The target was a WD40 repeat domain-containing protein from an unclassified member of the Leptolyngbyaceae, and the sequence used may be just one domain of it. The site lay mostly on β-strands, centered on the stretch that ends the chain.

Target sequence: MGEPGGHKDVVSAVTFSSDGQQLASASWDKSVKLWNAATGQLLQTFQGHGDRVTTVTFIDEQAIASASLDNTVKIWNAQTGQSLQNIAAHSDWVLSVTAQPSAQTLVSSSSDATIKVWR

The starting design was a 71-residue minibinder: QKYEEILELKITNIGGNIYLKITPSKPINAKEILILIESIPKILAKFYDKKELKEFIKKAQKKIEEALKKQ

Modelled complex:
């Protein structure tokens, strides 16, 4: 994943989609990238975070969520690269975001000493 | 597809004692509370050692039992 089109700074998180066909990466270069897991082809780059991206997770095969030191969680359309939602989630760095297998909730954690559940 | 906050957990450490405040902002069900409780040990492992987490897990199990009685 360090080939042409790769991240320009530390890769903070890598995760597979539930079907194993896609791989998502988060980076300190403020971007999220989506890759074909079998070929390594870059499929999408998601830009818009104002600071380092700390985690990325699949909500499902069509949507991903990312957490950032810009205090936000962002939801992206994995197919189009379009931003679906910008969540001003916390008053400090968002350290993690996870999705539940049923894909109806997100859980975020932050340096602001809180954990929040979103539906 | 629009996510809204439904529950906040605030973690406070006072003199080595961990205090947890759970504040719902929308009607929630027991499944959603259990999702949060299942996530807490993973998050706390970044800040606390194994002994402290073991004691926390025991307290969390007790609180789950109490919450189920309220249903």
């Amino acid at each position: 994943m360090g080939e042409p089109g790769g991240h320009k700074d530390v890769v903070s998180a890598v995760t597979f989609s539930s079907d194993g066909q896609q791989l998502a990466s988060a980076s300190w270069d403020k971007s999220v990238k989506l890759w074909n897991a079998a070929t390594g082809q870059l499929l999408q780059t998601f830009q818009g975070h104002g600071d380092r991206v700390t985690t990325v997770t699949f909500i499902d095969e069509q949507a991903i969520a990312s957490a950032s030191l810009d205090n936000t969680v962002k939801i992206w359309n994995a197919q189009t690269g379009q931003s679906l939602q910008n969540i001003a989630a916390h008053s400090d760095w968002v350290l993690s975001v996870t999705a539940q297998p049923s894909a109806q909730t997100l859980v975020s954690s932050s340096s602001d000493a809180t954990i929040k559940v979103w539906r | 597809q629009k996510y809204e906050e439904i529950l906040e957990l605030k973690i406070t450490n006072i003199g080595g004692n961990i205090y947890l405040k759970i504040t719902p902002s929308k009607p929630i069900n027991a499944k959603e509370i259990l999702i949060l409780i299942e996530s807490i040990p993973k998050i706390l492992a970044k800040f606390y050692d194994k002994k402290e987490l073991k004691e926390f897990i025991k307290k969390a199990q007790k609180k789950i039992e109490e919450a189920l009685k309220k249903q």

Every structure here was computed, and every statement about binding was inferred from those predictions, with nothing measured.

At the start, the binder's first strand paired with the target strand from A113 to R119 through backbone hydrogen bonds. Binder Y3, in the preceding loop, sat among target I59, I75, T105, L106, W118 and R119, while the first helix lay against target Q100, S109, I115 and R119. A script made each candidate by swapping binder residues in the best design so far, which was also the basis for comparison.

Q1→S left computed binding about the same. At the tip of the binder's opening loop, glutamine had only grazed target Q85, and serine made no lasting contact, so there was probably little to lose. The swap was not kept.

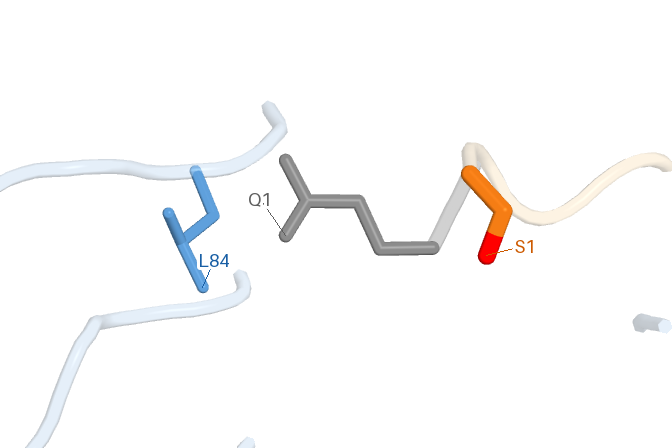
Binder Q1→S near target L84, with the old side chain in gray, the new one in orange and target residues in blue, as in all the close-ups. In every panel, a dashed line is a polar contact in that particular model; the text goes by what most predictions agree on, which may be fewer bonds.

With Q1→K + I6→W, predicted affinity was again little changed. Binder K1 reached target Q104, and W6, in the first strand, kept isoleucine's backbone bond to target V117 and its packing against V117 and R119. Binder F47 gained contact with target I115, but the backbone bonds from binder I11 to target A113 and from binder P27 to target R119 disappeared. Gains and losses may have canceled, and neither swap was retained.

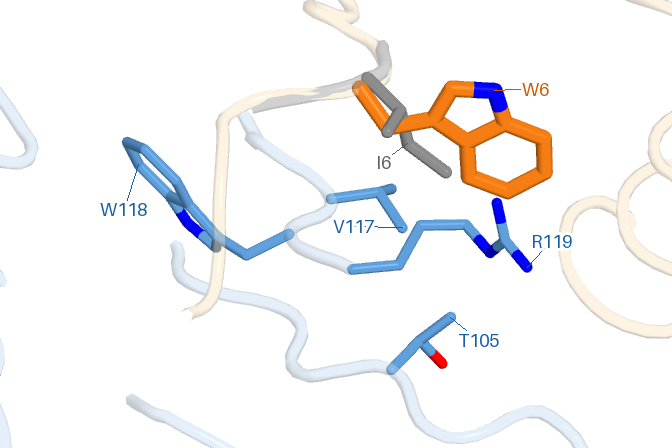
Binder I6→W beside target V117, W118 and R119.

Y3→F made no appreciable difference to predicted binding. Phenylalanine filled the same largely hydrophobic pocket and kept the backbone hydrogen bond to target Q85, suggesting that the tyrosine hydroxyl added little. The starting design remained the best so far.

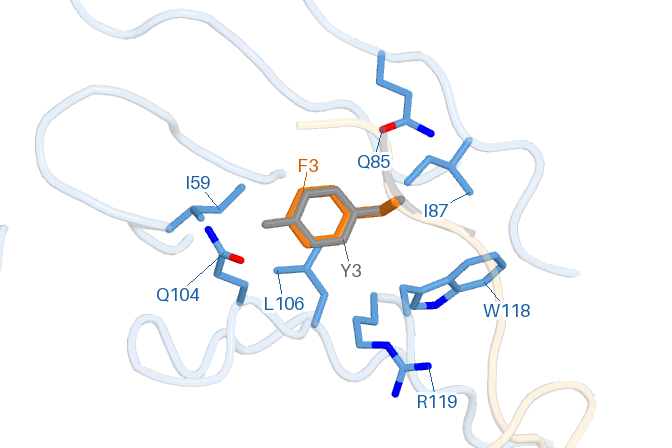
Binder Y3→F among target I59, L106, W118 and R119.

The candidate with I35→M was predicted to bind better. From the first helix, isoleucine had touched only target Q100, whereas methionine also reached A99, T105 and V107. Its longer, flexible side chain apparently spread over surface that the branched one could not cover. This became the best design so far.

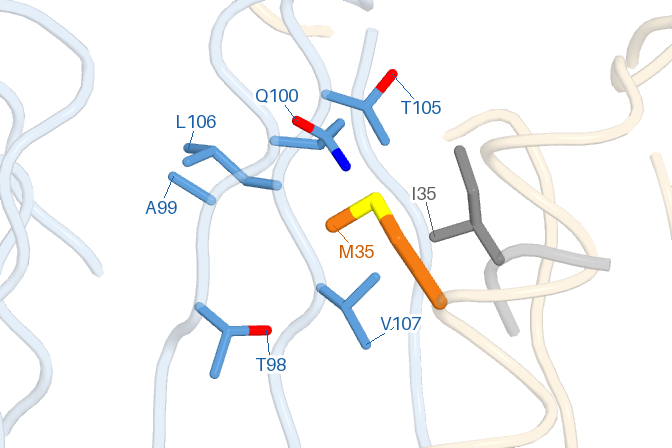
Binder I35→M against target A99, Q100, T105 and V107.

Computed binding went down with K10→Q + I40→D. Glutamine in the first strand lay against target T114 as lysine had, but aspartate in the first helix lost isoleucine's light touch on target I115. The binder shifted, and its P27 and E32 lost a backbone bond and packing, respectively, at target R119. A charge beside a hydrophobic residue was a plausible cause, though the swaps were not tested separately. Both were dropped.

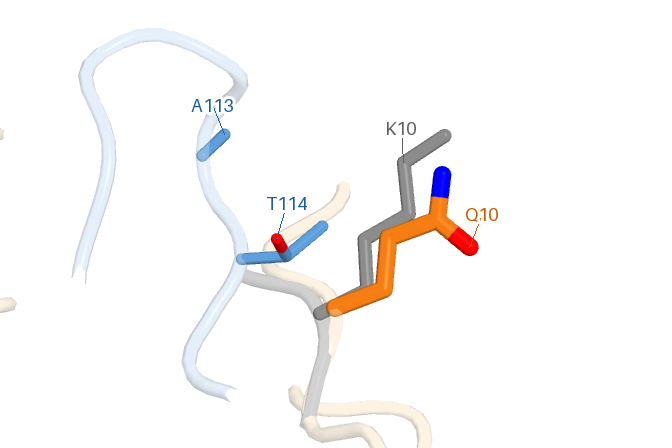
Binder K10→Q next to target A113 and T114.

Y3→L + E32→N + I43→S was expected to be a much weaker binder and was discarded. No reliable bound arrangement emerged, so only the old contacts could be read. Binder Y3 had filled the pocket by target W118, E32 in the first helix had hydrogen-bonded to target T105 and formed a salt bridge with R119, and I43 had covered target I115. Losing the ring, the charge or the hydrophobic bulk could each have contributed.

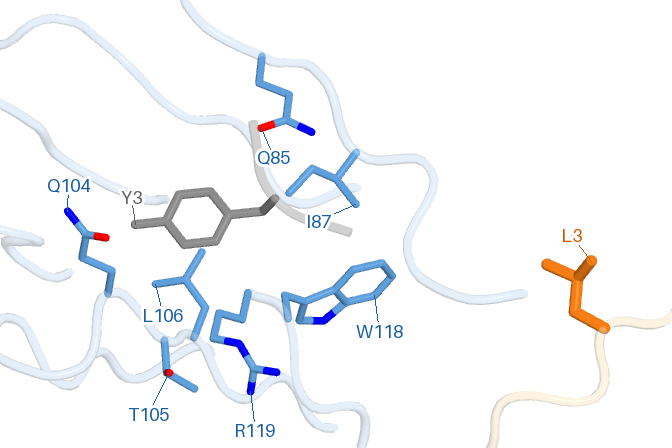
Binder Y3→L, laid onto the earlier design's pose, with target L106, W118 and R119.

Predicted affinity fell sharply for K2→L + Y3→T + E8→S, and the binder could not be placed with confidence. Binder K2 had hydrogen-bonded to the backbone of target L84, which a leucine side chain cannot do, and E8 had lain across target T114 and K116. Threonine was also probably too small to replace the ring at binder position 3. None of these swaps went forward.

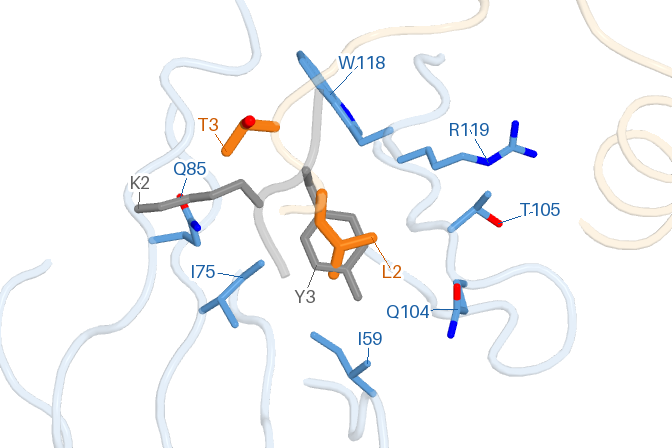
Binder Y3→T and K2→L near target I59, I75, Q85 and W118.

E5→D + I43→K was predicted to destabilize the complex greatly. Binder E5, in the first strand, had rested on target K116 and W118 and formed a salt bridge with K116, while binder I43 had packed against target I115. Aspartate shortened the first side chain, and lysine put a charge at a hydrophobic contact. Either might have been responsible, but the model gave no trustworthy pose to inspect, and the candidate was set aside.

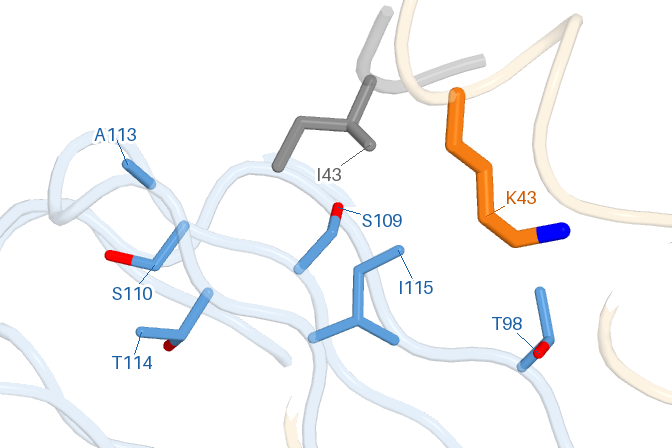
Binder I43→K, laid onto the earlier design's pose, near target S109, A113 and I115.

For E5→Q + I43→L, computed binding went up. Glutamine gave up the salt bridge but still lay on target K116 and W118, so a charge at binder position 5 appeared dispensable. Leucine extended the helix's contact from target I115 to A113 and T114, and binder Y3 also picked up target Q104. The broader hydrophobic fit may have helped, although neither swap was isolated. Both were carried forward.

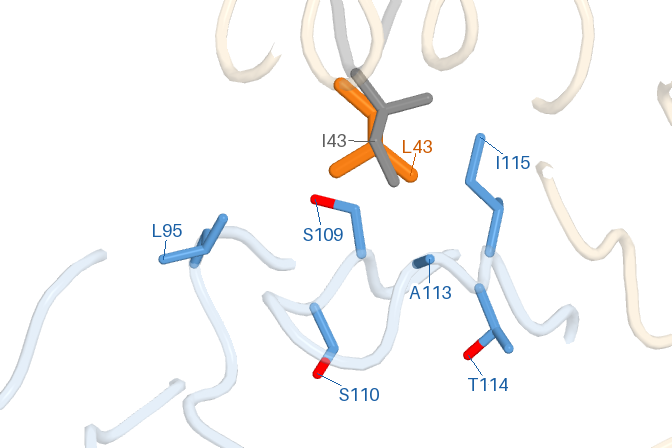
Binder I43→L beside target A113, T114 and I115.

The E8→Q + I40→M candidate was predicted to bind far worse. Glutamine still touched target T114 and K116 but lost the salt bridge that binder E8 made with K116 in the best design so far. Methionine met target I115 as isoleucine had, while binder S39 lost contact with it. With binder position 5 already neutral, removing another acid near target K116 may have been costly, though methionine could have shared the blame. The pair was rejected.

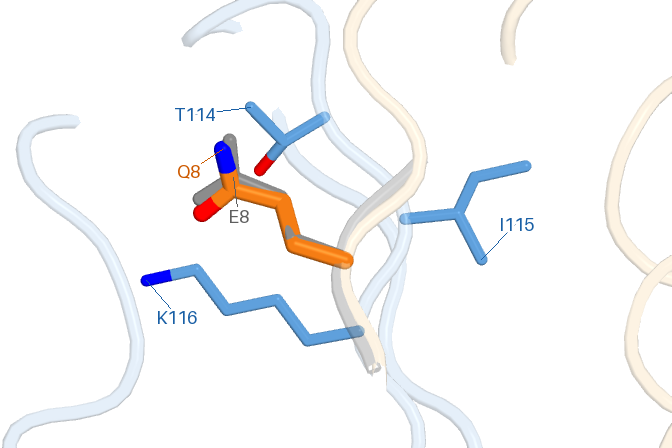
Binder E8→Q by target T114, I115 and K116.

Y3→D + K31→N brought a large fall in predicted affinity. Aspartate only brushed the pocket that tyrosine had filled, losing target I59, I75 and L106 and the backbone bond to Q85. In the first helix, asparagine lost lysine's hydrogen bond to target S102, and neighboring binder E32 lost its own to target T105. A small, charged side chain in a hydrophobic pocket seemed the likelier problem. Neither swap was kept.

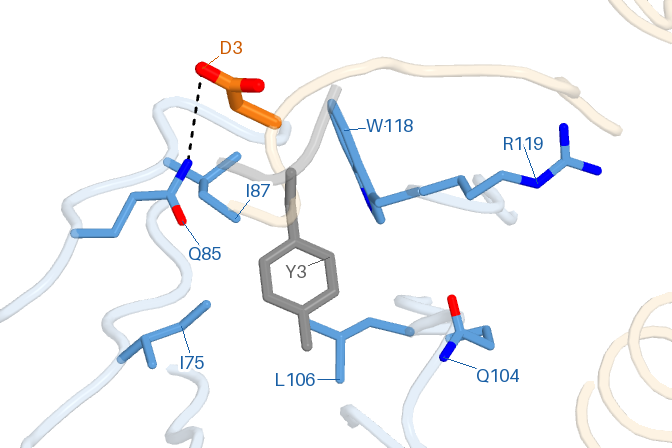
Binder Y3→D among target I75, L106, W118 and R119.

K26→W alone was expected to give a much weaker binder, and it was not adopted. This loop lysine had hardly touched target R119, and the variant had no dependable pose, so the contacts did not explain the size of the effect. The bulky ring may have disturbed the loop, where binder P27 made a backbone bond to target R119.

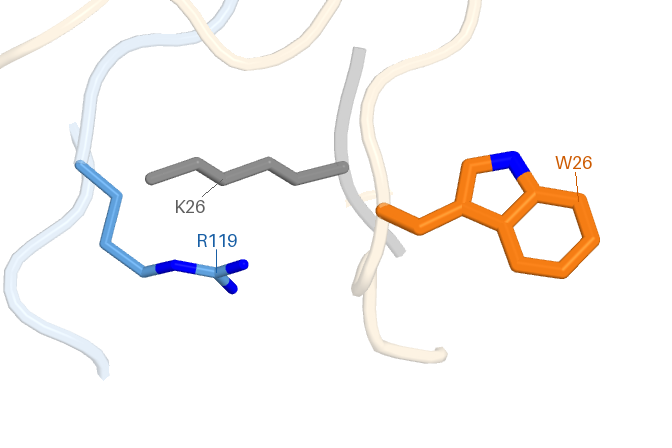
Binder K26→W near target R119.

Y3→F + L9→F was predicted to bind worse. Binder F3 stayed in the pocket, though without target Q104 and T105, and F9 kept leucine's backbone bond and packing with target I115. New contacts formed at target L95, I115 and V117, but binder P27 and E32 lost their hydrogen bonds to target R119 and T105. Since Y3→F had been neutral earlier, the larger ring in the strand was the likelier cause. The best design so far was unchanged.

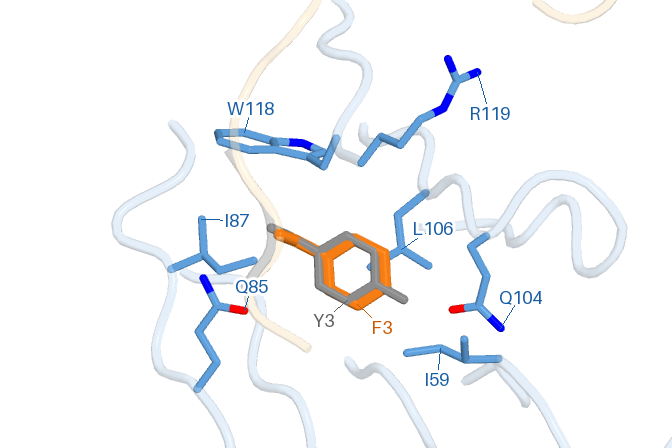
Binder Y3→F with target I59, Q104, L106 and W118.

L36→V + S39→A was predicted to stabilize the complex and became the best design so far. Both positions faced target I115 from the first helix. Valine only skimmed target I115 and V117, where leucine had packed against I115, and alanine kept serine's contact. The contacts offered no clear reason for the gain, though alanine generally suits both a helix and a hydrophobic neighbor better than serine does.

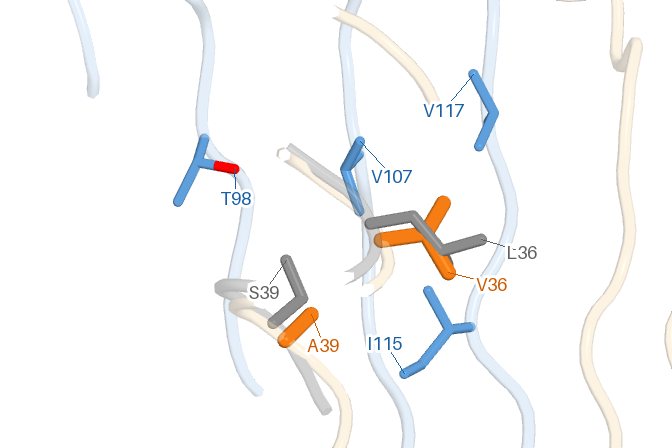
Binder S39→A and L36→V near target V107, I115 and V117.

Y3→F on this updated design left predicted affinity essentially level. The ring kept all of tyrosine's contacts and added target T105, again suggesting that the pocket accepted either aromatic residue. Tyrosine stayed in place.

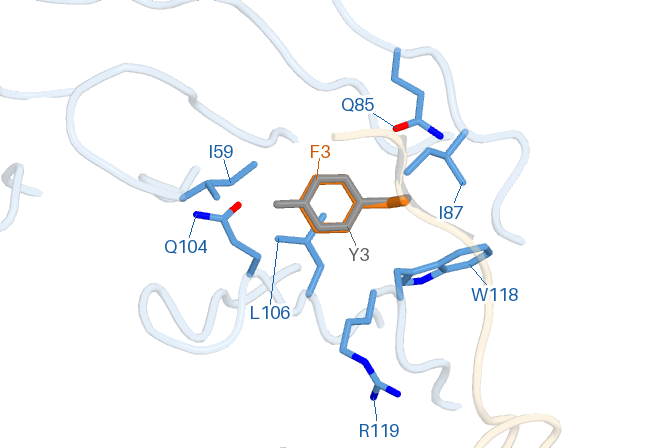
Binder Y3→F beside target Q85, Q104, L106 and W118.

Computed binding went down steeply with K2→V + L9→E, and no convincing complex was found. Binder K2 had rested on target Q85, while L9 had both packed against target I115 and paired with its backbone. Glutamate probably suited that hydrophobic spot poorly, although a contribution from valine could not be excluded. Both swaps were abandoned.

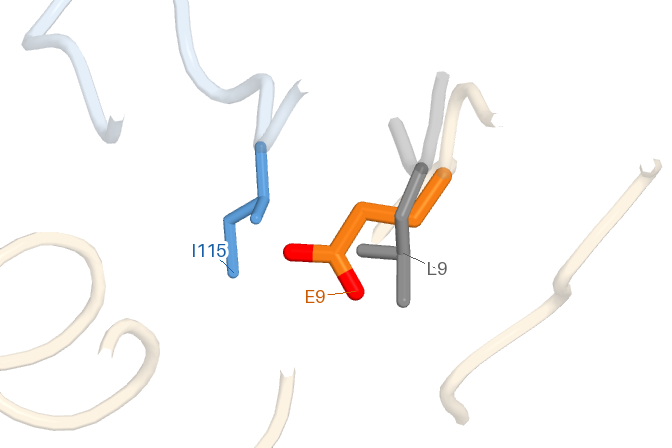
Binder L9→E next to target I115.

K2→N + Y3→F + L20→P was predicted to bind far better, and all three swaps were carried forward. Asparagine touched target Q85 more lightly than lysine had, phenylalanine reproduced tyrosine's contacts, and position 20, in the binder's second strand, had no steady target contact before or after. Binder I11 gained packing on target A113, while L9 lost its packing on target I115. These small changes did not account for the gain. Y3→F alone had been neutral on the same design, which pointed to the other swaps or to the combination.

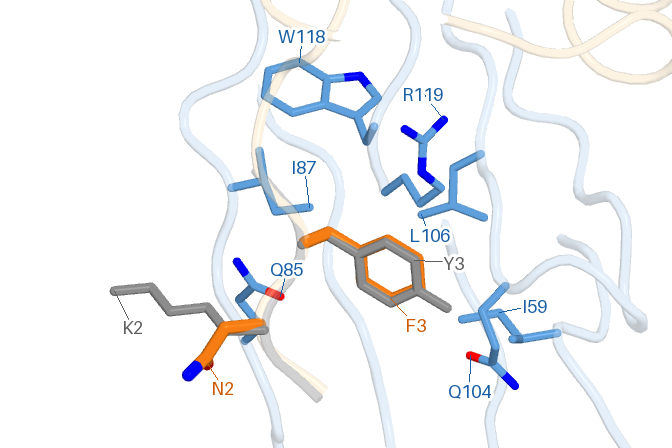
Binder Y3→F and K2→N near target Q85, L106, W118 and R119.

Predicted affinity rose with P24→V + I64→L, making this the best design so far. Neither position, in the binder's second strand and second helix respectively, made lasting contact with the target, and the only addition was binder E32 packing against target V117. Any benefit was presumably indirect, perhaps because valine favors strands and leucine favors helices.

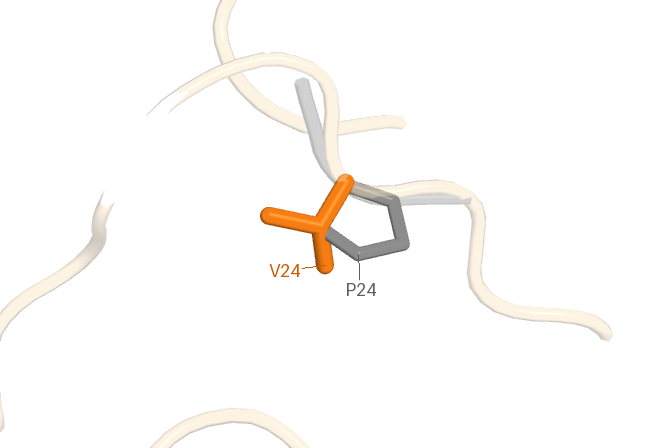
Binder P24→V, with no target residue close enough to be drawn.

F3→Y + K31→E left computed binding roughly where it was. Tyrosine added a hydrogen bond to target Q104, and glutamate lay against target Q100 just as lysine had. Neither the extra bond nor the reversed charge showed a net benefit, and the swaps were not kept.

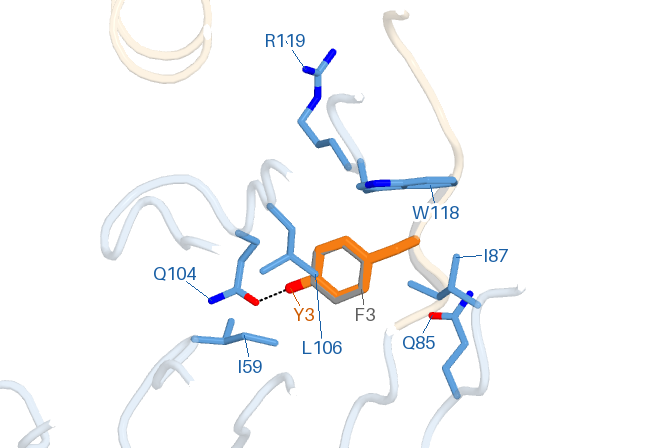
Binder F3→Y among target Q104, L106, W118 and R119.

The best design overall carried K2→N + Y3→F + E5→Q + L20→P + P24→V + I35→M + L36→V + S39→A + I43→L + I64→L. It had a confidently modelled interface and was predicted to bind far better than the starting design.

Final sequence: QNFEQILELKITNIGGNIYPKITVSKPINAKEILMVIEAIPKLLAKFYDKKELKEFIKKAQKKLEEALKKQ

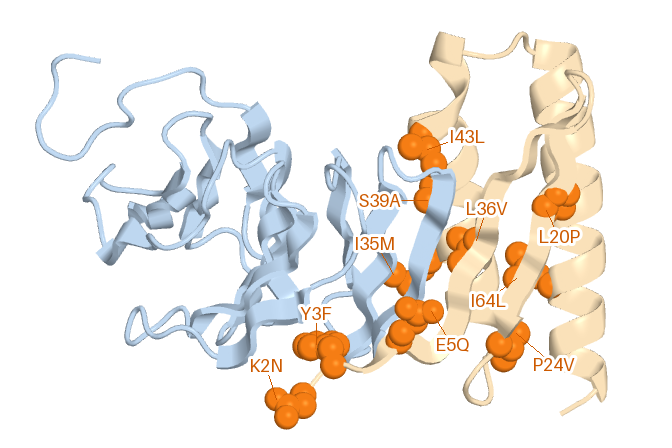
The whole final complex, with the target in pale blue, the binder in pale orange and side chains that differ from the start as orange spheres.

For this target, the predictions favored a binder strand, spanning positions 4 to 11, whose backbone paired with target A113, I115, V117 and R119. Just ahead of it, they favored phenylalanine or tyrosine at binder position 3, in the pocket formed by target I59, I75, L106 and W118. Along the strand, the preferred designs had glutamine at 5, glutamate at 8 near target K116, and leucine at 9. On the helix, they had methionine at 35 reaching target A99, T105 and V107, glutamate at 32 meeting target T105 and R119, and nonpolar alanine, isoleucine and leucine at 39, 40 and 43 around target I115.

The predictions disfavored tryptophan at binder position 26. They also went against candidates with a nonaromatic residue at 3, without the acid at 8 or 32, with phenylalanine at 9, or with charged or polar replacements at 9, 40 or 43, although all of those came with other swaps. Some predicted gains involved binder positions off the interface, so the fold supporting these contacts probably mattered as well.